Client: The target is a response regulator receiver protein from Sphaerotilaceae, possibly just one domain of it.

Target sequence: MSRPHFAPDPLDPLLTTREAAMRLGVSLRTVQLWVEAGTLPAGRTPGGHRRIRLSAVEALAQRSGLRAAAQSSQSLQPVITPLDVLLVAASVDQLQVWQEALMPLNGVIAVRGANNGYTGLLQLGRKTPDLLITDLAMPDIDGYAMLLTLAGLHDYSALRVLAITAHTPQQIAERGGLPERVRVLHQPVPAIAVRTWVEGELARLGRTPHPALLG

Starting minibinder: MSDEIIDEIEKIYNKIFKELKEKVEENDDDDRDELLESLDYFDPNRLQKRVEKYRERKRRGEINEEEEKRFISSLLILLLILFGRFHAILFDQ

A model of the two together, with the target as the first chain:
Amino acid sequence: MSRPHFAPDPLDPLLTTREAAMRLGVSLRTVQLWVEAGTLPAGRTPGGHRRIRLSAVEALAQRSGLRAAAQSSQSLQPVITPLDVLLVAASVDQLQVWQEALMPLNGVIAVRGANNGYTGLLQLGRKTPDLLITDLAMPDIDGYAMLLTLAGLHDYSALRVLAITAHTPQQIAERGGLPERVRVLHQPVPAIAVRTWVEGELARLGRTPHPALLG
Amino acid sequence: MSDEIIDEIEKIYNKIFKELKEKVEENDDDDRDELLESLDYFDPNRLQKRVEKYRERKRRGEINEEEEKRFISSLLILLLILFGRFHAILFDQ
């Protein structure tokens, strides 16, 4: 008898591949290999992310002899991957100011920094971040060209951007504007405004901010 | 001189893209399908179309010096992003 496709009640939740790996006591790569081989049945969300039923994980654990992980009476604790925040500052000093402002969110976010546009672009290429905070007036890279180029790339379609700039709204309009999803703050920008924006993005995603930041 | 710079960027871009696509296609990494999908947006045909549109506007006299610099910057930006992606694939191996 083939496995039913219908979801039972909430007692058979869908797990991420990371959550499945934790329960099975194996690497994320091993889970991914098992999914590809058909050993571990999995589906995809509309966003393209793999989901695996708890019952499938438990059946595999029993069949494969991974009893230590399957016998854990610990409830599955979802491992929430911190939001990836890339900072692209025009200078070392500016980068440090932003890093310090975001320090209280450490653990809920993971911060990567670049103190120039070239390094920022390499970091953007290495891995697509969830949030980008960038100066538009960098001496080495045209920030407008950067943001307009990113808006045309599928991998960056969910990217949320805070642009910090000495340019006035008129100067921005004269340069052709910025993509609608880019939030602009005009210098001088207090460091708290950077943190406040990130907190707003966390709230939009239903994440619980650090209690010290709920003020 | 701008045409020479654009031609050189296209040559480098095409070479890097070809090498990256071949490496991604040869790997059995779980991320293979996601990497191939993201590479589609770096496809040299899309770059070629951008360059063709730019050159048509330039021939019609619709491009000033600031717009030309911004266009060249956008091509360099794409190249740097592509190179970062290539470096990440190599570094993870």
């Amino acid at each position: 008898m083939s496995r039913p496709h219908f979801a039972p009640d909430p007692l058979d939740p869908l797990l991420t591949t990371r959550e499945a790996a934790m329960r099975l006591g194996v690497s994320l790569r091993t889970v991914q290999l098992w999914v590809e081989a058909g050993t571990l049945p999995a589906g995809r969300t509309p966003g393209g992310h793999r989901r695996i039923r708890l019952s499938a994980v438990e059946a595999l654990a029993q069949r494969s002899g991974l009893r230590a992980a399957a016998q854990s009476s610990q409830s599955l604790q979802p491992v929430i991957t911190p939001l990836d925040v890339l900072l692209v500052a025009a200078s070392v000093d500016q980068l440090q100011v932003w890093q310090e402002a975001l320090m209280p969110l450490n653990g809920v976010i993971a911060v990567r920094g670049a103190n120039n546009g070239y390094t920022g672009l390499l970091q953007l290429g290495r891995k697509t971040p969830d949030l980008l905070i960038t100066d538009l007036a960098m001496p080495d890279i045209d920030g407008y060209a950067m943001l307009l180029t990113l808006a045309g790339l599928h991998d960056y379609s969910a990217l949320r951007v805070l642009a910090i700039t000495a340019h006035t709204p008129q100067q921005i309009a004269e340069r052709g504007g910025l993509p609608e999803r880019v939030r602009v703050l005009h210098q001088p920008v207090p460091a708290i405004a950077v943190r406040t924006w990130v907190e707003g993005e966390l709230a939009r995603l239903g994440r619980t901010p650090h209690p010290a930041l709920l003020g | 001189m701008s045409d020479e710079i654009i031609d050189e960027i296209e040559k480098i871009y095409n070479k890097i893209f070809k090498e990256l696509k071949e490496k991604v296609e040869e790997n059995d990494d779980d991320d293979r399908d996601e990497l191939l999908e993201s590479l589609d947006y770096f496809d040299p045909n899309r770059l070629q179309k951008r360059v063709e549109k730019y050159r048509e506007r330039k021939r019609r006299g619709e491009i000033n010096e600031e717009e030309e610099k911004r266009f060249i910057s956008s091509l360099l930006i794409l190249l740097l992003i592509l190179f970062g992606r290539f470096h990440a694939i190599l570094f993870d191996q």

Consultant: Every structure and change in binding discussed here comes from a computational model assessing predicted interfaces, not from measurement.

Client: What does Ile77Met do, in the binder's fourth helix?

Consultant: It ranks worse, so the starting design remains the current lead. Both side chains rest against the target's Leu121, Ile141, Ala145, Met146 and Thr149. Since the partners are unchanged, this largely nonpolar patch may prefer a compact, branched side chain to a long, flexible one.

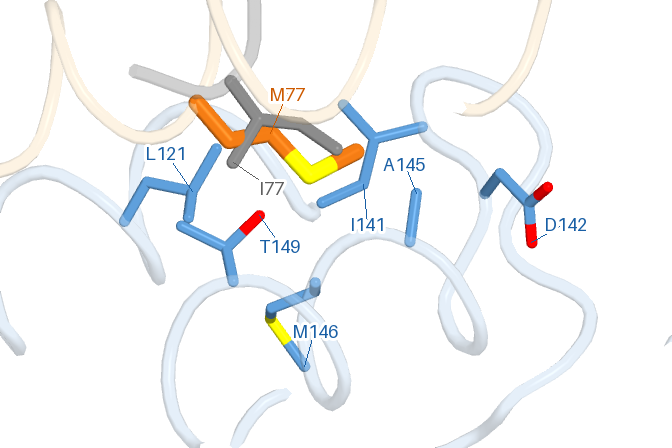
Ile77Met near target Leu121, Ile141, Met146 and Thr149, with the old side chain gray, the new one orange and target residues blue. In every panel, a dashed line is a polar contact in that particular model; only those that persist from model to model count as bonds in the text.

Client: Suppose Ile77Met comes with Glu34Gln, Tyr41Phe and Phe91Ala?

Consultant: That also ranks worse. Met77 now reaches the target's Asp142 as well, and Phe41 keeps target His154 while adding Asp155. Gln34 only brushes the target, and position 91 has no lasting contact either way. The additions fail to rescue methionine.

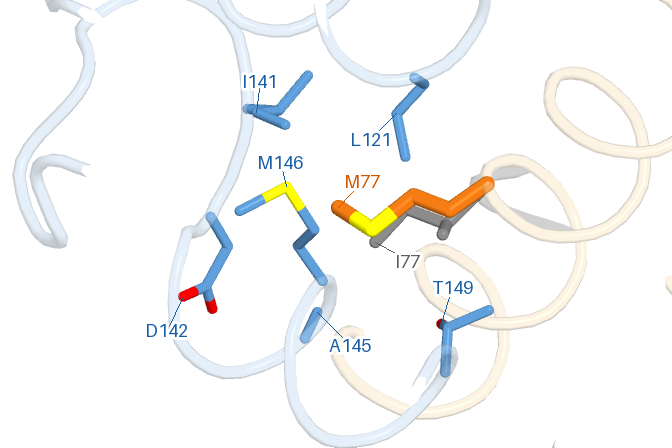
Ile77Met among target Leu121, Ile141, Asp142, Met146 and Thr149.

Client: What about Glu66Asp, earlier in the fourth helix?

Consultant: The ranking is essentially unchanged, and the edit is not kept. Neither acid holds a contact with the target, so shortening the side chain has little to alter.

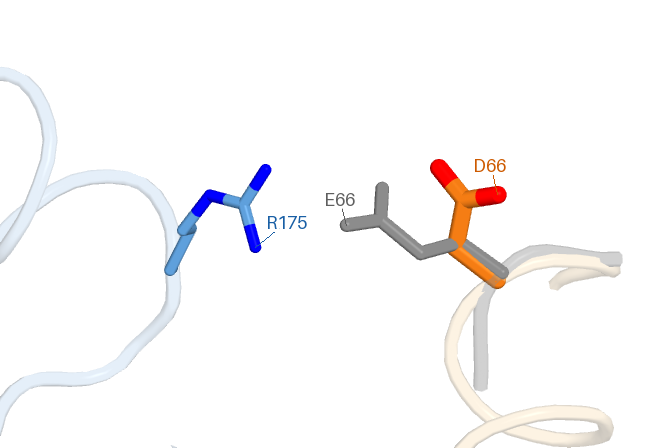
Glu66Asp beside target Arg175.

Client: How do Glu34Lys, Ser38Asp, Tyr41Glu and Phe42Tyr fare in the second helix?

Consultant: They rank about level with the current lead, which stays. Glu41 hydrogen-bonds to the backbone of target His154 and Asp155, though it brings its charge close to that aspartate. Tyr42 gains target Leu153 and a hydrogen bond to Asp155. But the binder shifts, parting its Leu78 from target Thr149 and its Ala88 from target Arg126. Gains and losses may cancel.

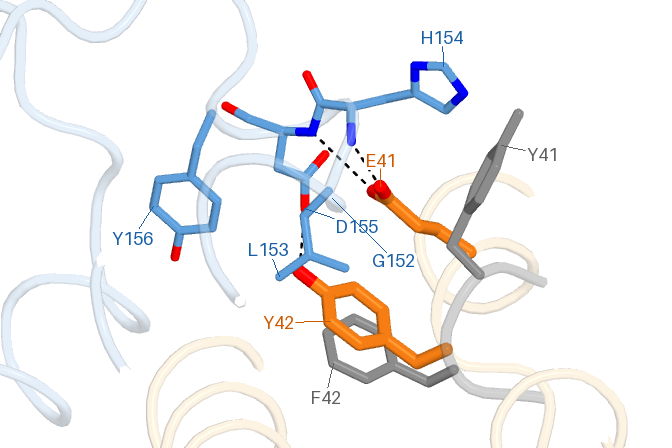
Tyr41Glu and Phe42Tyr near target Leu153, His154 and Asp155, with the old binder laid onto the new pose.

Client: And a step combining Asp31Ser, Arg50Lys, Ile77Leu and His87Met?

Consultant: This is predicted to impair binding greatly. Leu77 keeps the target's Leu121, Ile141 and Ala145 but loses Met146 and Thr149. Binder positions 50 and 87 give up faint contacts, while Ser31 gains one. Leucine branches farther from the backbone than isoleucine and may fit less well, though the blame cannot be assigned among these edits.

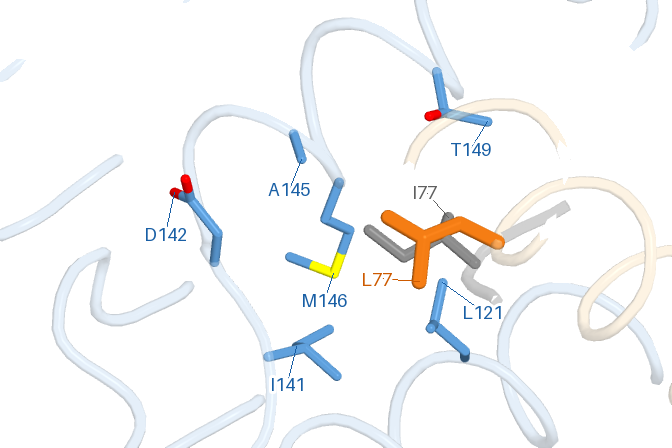
Ile77Leu with target Leu121, Ile141, Ala145, Met146 and Thr149.

Client: What happens with Glu66Tyr?

Consultant: It ranks better and becomes the current lead. Where glutamate had no stable partner, Tyr66 grazes the target's Arg175. An aromatic ring can lie against arginine, which may help, but so light a touch explains little. Binder Arg85 also gains a hydrogen bond to target Thr128, though that appeared with Ile77Met too.

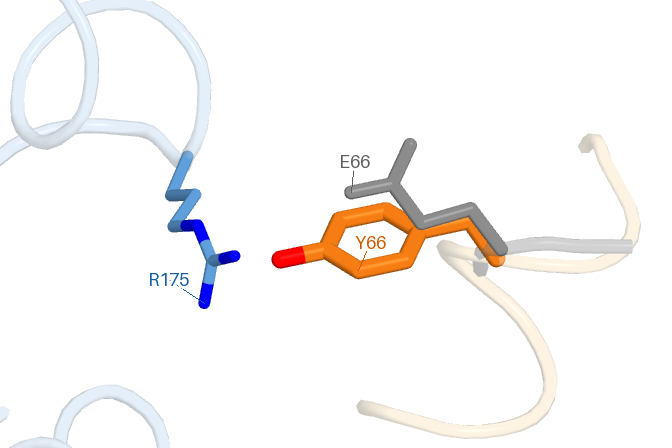
Glu66Tyr beside target Arg175.

Client: Farther along that helix, what does Arg85Lys do?

Consultant: Predicted binding improves, and Lys85 joins Tyr66 in the current lead. Arginine hydrogen-bonded to the target's Gly125 backbone, Thr128 and Tyr156. Lysine gives those up but lies against Gly125 and keeps the salt bridge to target Asp155, while binder Phe83 gains target Leu122. Perhaps the charge is what counts here, and a slimmer side chain lets the helix settle.

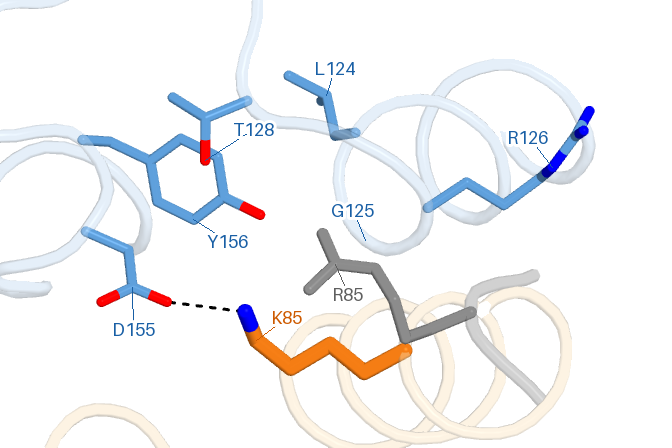
Arg85Lys near target Gly125, Thr128, Asp155 and Tyr156.

Client: What about Asp28Asn, in a binder loop?

Consultant: It makes no real difference to the ranking and is left behind. The aspartate's faint contact with target Arg44 disappears. Salt bridges form from binder Asp30 to target Arg29 and from binder Glu37 to target Arg51, yet bring no evident benefit.

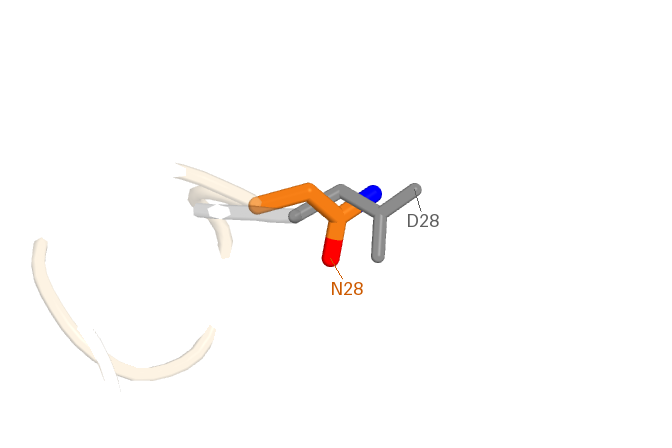
Asp28Asn, with the old binder laid onto the new pose and no target residue close enough to draw.

Client: And Leu78Thr, in the fourth helix?

Consultant: The design ranks worse. Leucine covered the target's Thr149 and Leu153, whereas threonine scarcely reaches Thr149, and binder Ile77 loses target Ile141. A shorter, more polar side chain probably leaves this hydrophobic surface poorly covered.

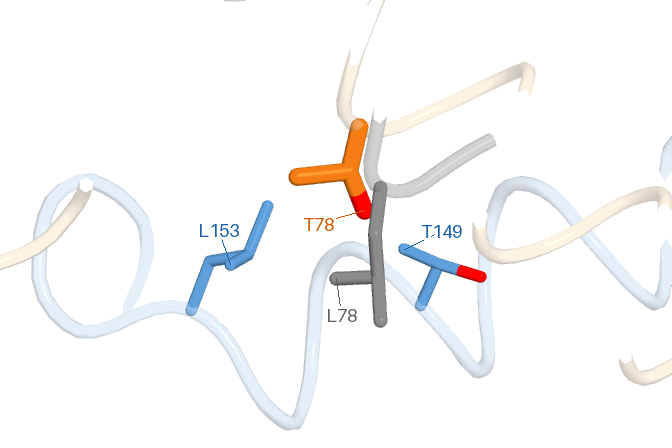
Leu78Thr beside target Thr149 and Leu153.

Client: How about Leu78Tyr, Ile81Gln, Lys85Phe and His87Met together?

Consultant: They rank far worse, and the binder cannot be placed reliably, so the new contacts are unknown. The edits replace Leu78, put a polar group where Ile81 met target Leu121 and Tyr156, and remove the charge paired with target Asp155. Any of these could contribute.

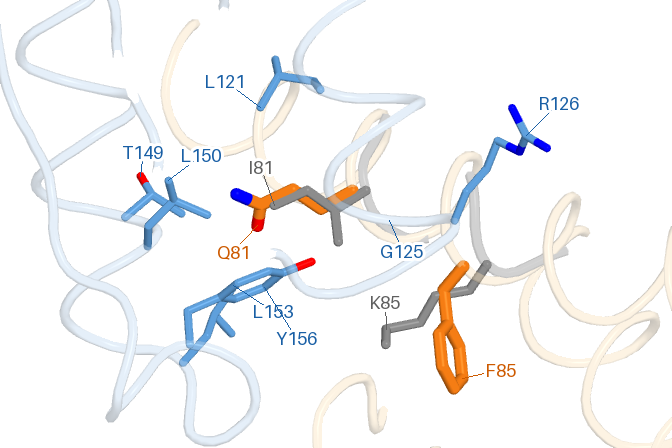
Ile81Gln and Lys85Phe near target Leu121, Gly125 and Tyr156, with the variant laid onto the earlier design's pose.

Client: What comes of Glu34Pro, Phe42Ser, Arg70Ala and Leu80Tyr?

Consultant: The set is predicted to impair binding. Ala70 loses arginine's salt bridge to target Asp142, its packing against Ala145 and its hydrogen bond to the Arg175 backbone. Ser42 lets go of target Leu153, while Tyr80 retains leucine's partners, target Tyr118 and Leu121. Proline may also disturb the second helix, so no single cause stands out.

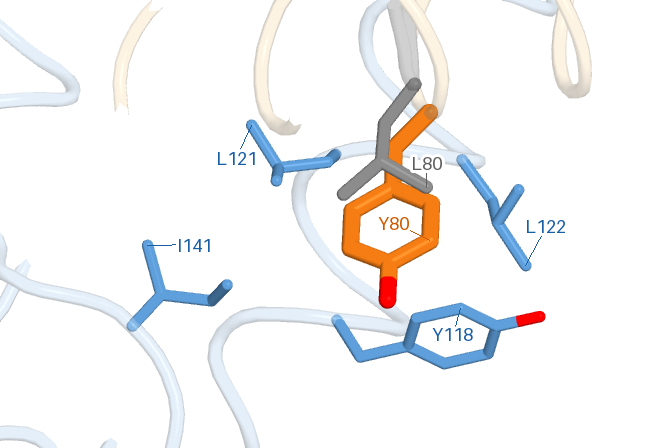
Leu80Tyr near target Tyr118, Leu121 and Leu122.

Client: What does Gly84Tyr do by itself?

Consultant: It ranks much worse. Glycine sat lightly against the target's Leu122, Gly125 and Arg126. Tyrosine presses on Leu121 and Leu122, and the binder moves: its Ile77, Leu80 and Phe83 lose target Ile141, Leu121 and Leu122, respectively. Despite new contacts elsewhere, the helices seem to approach too closely here to admit a ring.

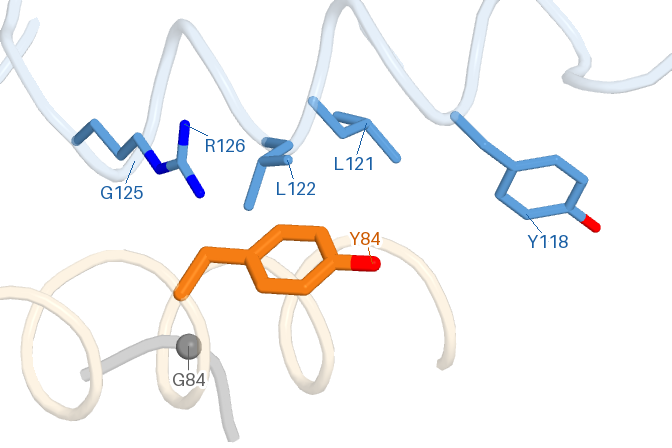
Gly84Tyr among target Leu121, Leu122, Gly125 and Arg126.

Client: And Arg70Met alone?

Consultant: The ranking holds about steady, and Arg70 stays. Methionine forfeits the salt bridge to target Asp142 and the hydrogen bond to Arg175, but lies along target Tyr144 and Ala145, while binder Tyr66 settles against Arg175. Nonpolar packing apparently can make up for the lost polar bonds.

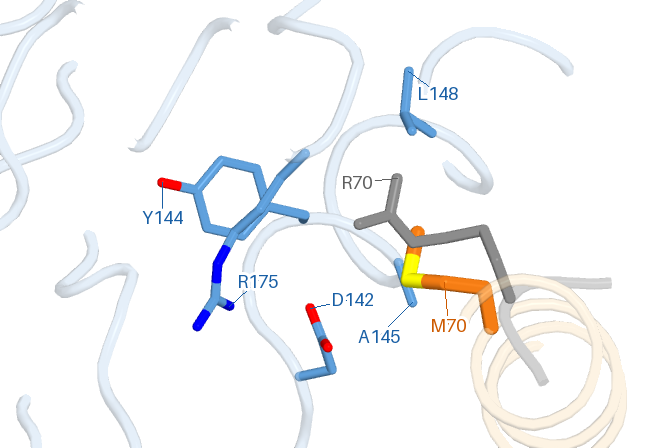
Arg70Met near target Asp142, Tyr144, Ala145 and Arg175.

Client: What about a step with Tyr41Glu, Phe42Leu, Ser73Gln and Ile77Val?

Consultant: This combination ranks better, and all of it enters the current lead. Glu41 hydrogen-bonds to target His154 and the backbone there and at Asp155, despite the nearby like charge. Leu42 loosens its hold on target Leu153. Gln73 reaches the target's Asp142 backbone, which serine only approached.

Val77 keeps isoleucine's branching next to the backbone and its contacts with target Leu121, Met146 and Thr149, while binder Leu76 takes over target Ile141. No edit can claim the gain alone, and Glu41 was also in an earlier set that made no difference.

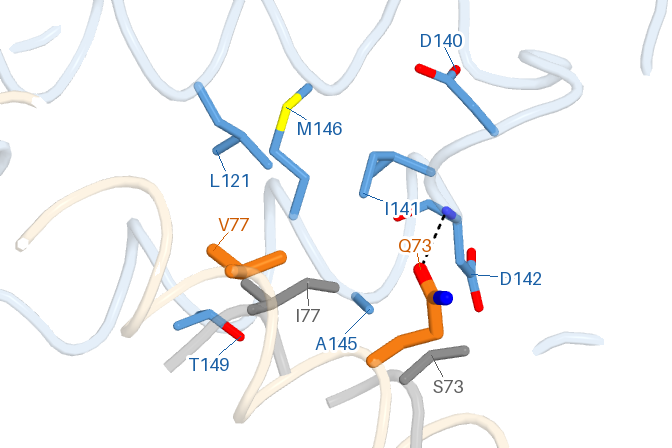
Ile77Val and Ser73Gln near target Leu121, Asp142, Met146 and Thr149.

Client: How do Glu34Phe, Glu37Asp, Arg70Glu and Lys85Arg compare?

Consultant: They rank worse than the current lead. Phe34 loses target Gln32, and Asp37 trades a salt bridge with target Arg44 for contact with His49. Glu70 hardly engages the target and puts an acid where arginine paired with Asp142. Arg85 regains hydrogen bonds to target Gly125 and Tyr156, but reverses an edit that helped on its own.

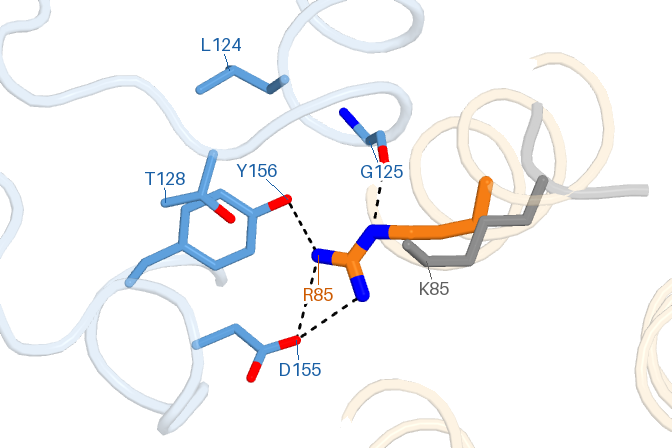
Lys85Arg near target Gly125, Asp155 and Tyr156.

Client: And Asp31Gln, Arg70Met, Val77Asn and Gly84Ala?

Consultant: Predicted binding is severely impaired, with no trustworthy arrangement of the complex. Met70 was tolerated earlier, and Asp31 only skimmed target Arg29. Likelier causes are a polar Asn77 facing target Leu121 and Met146, or a methyl group crowding binder position 84.

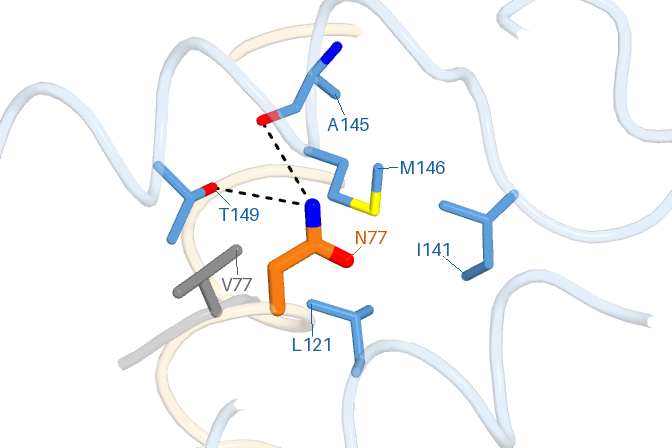
Val77Asn with target Leu121, Met146 and Thr149.

Client: What follows from Asp33Glu, Arg70Lys, Leu78His and Asp92Asn?

Consultant: The result ranks worse. Lys70 keeps target Ala145 and the Arg175 backbone but misses Asp142. His78 retains target Thr149 without Leu153, and Asn92 loses the salt bridge to target Arg126. Position 33 stays out of contact. The loss at 78 echoes threonine's, although the causes are not separated.

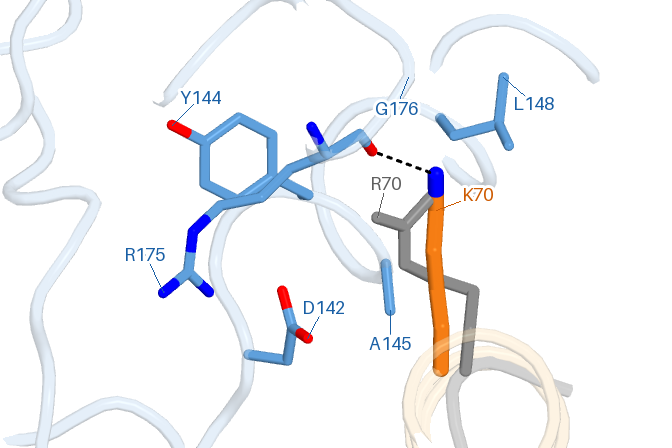
Arg70Lys near target Asp142, Ala145 and Arg175.

Client: What about Glu37Asp, Arg70Tyr, Leu76Met and Gly84Asn?

Consultant: These rank far worse, and the model finds no dependable placement. They replace the binder's partners for target Arg44, Asp142, Tyr118 and Ile141, and again add bulk at 84. Crowding there would fit the other replacements of that glycine, but remains an inference.

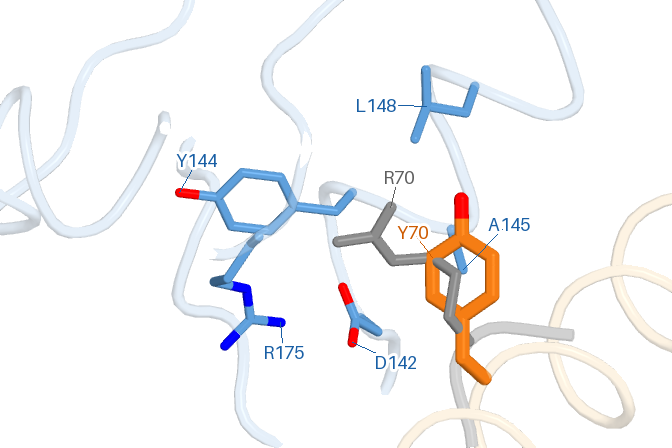
Arg70Tyr near target Asp142, Tyr144, Ala145 and Arg175.

Client: Which design is best overall?

Consultant: The one carrying Tyr41Glu, Phe42Leu, Glu66Tyr, Ser73Gln, Ile77Val and Arg85Lys. It ranks far better than the start, and its interface is predicted with confidence.

Final sequence: MSDEIIDEIEKIYNKIFKELKEKVEENDDDDRDELLESLDELDPNRLQKRVEKYRERKRRGEINEYEEKRFIQSLLVLLLILFGKFHAILFDQ

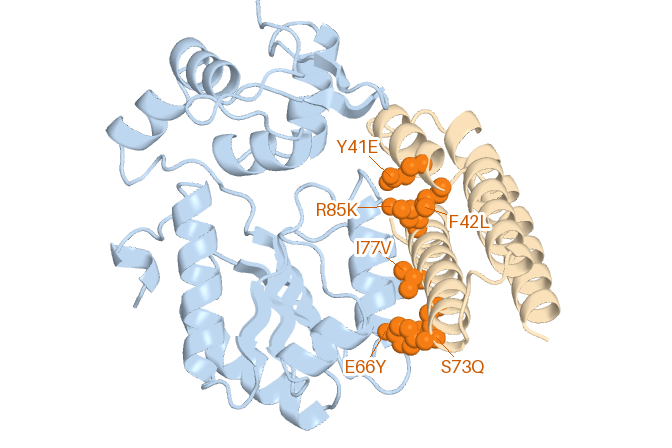
The whole final complex, target pale blue and binder pale orange, with side chains that differ from the start as orange spheres.

Client: So what does this target want from a binder?

Consultant: The predictions favor a helix with a snug aliphatic face. Binder Leu76, Val77, Leu78, Leu80 and Ile81 cover the target's Tyr118, Leu121, Ile141, Met146, Thr149, Leu153 and Tyr156. Valine or isoleucine suits 77, leucine suits 78, and glycine at 84 appears to let the helix lie close.

Around that core, they favor lysine at 85 for target Asp155, tyrosine at 66 for target Arg175, and a long arginine or methionine at 70 along target Tyr144 and Ala145. Glu41 and Gln73 supply hydrogen bonds to the target's backbone, though their support comes only from a combined step. The salt bridges from binder Glu37 and Asp92 to target Arg44 and Arg126 are likewise untested in isolation.

The predictions argue against bulk at 84, methionine at 77 and polar replacements in the core. Extra hydrogen bonds or salt bridges alone are no assurance of better predicted binding.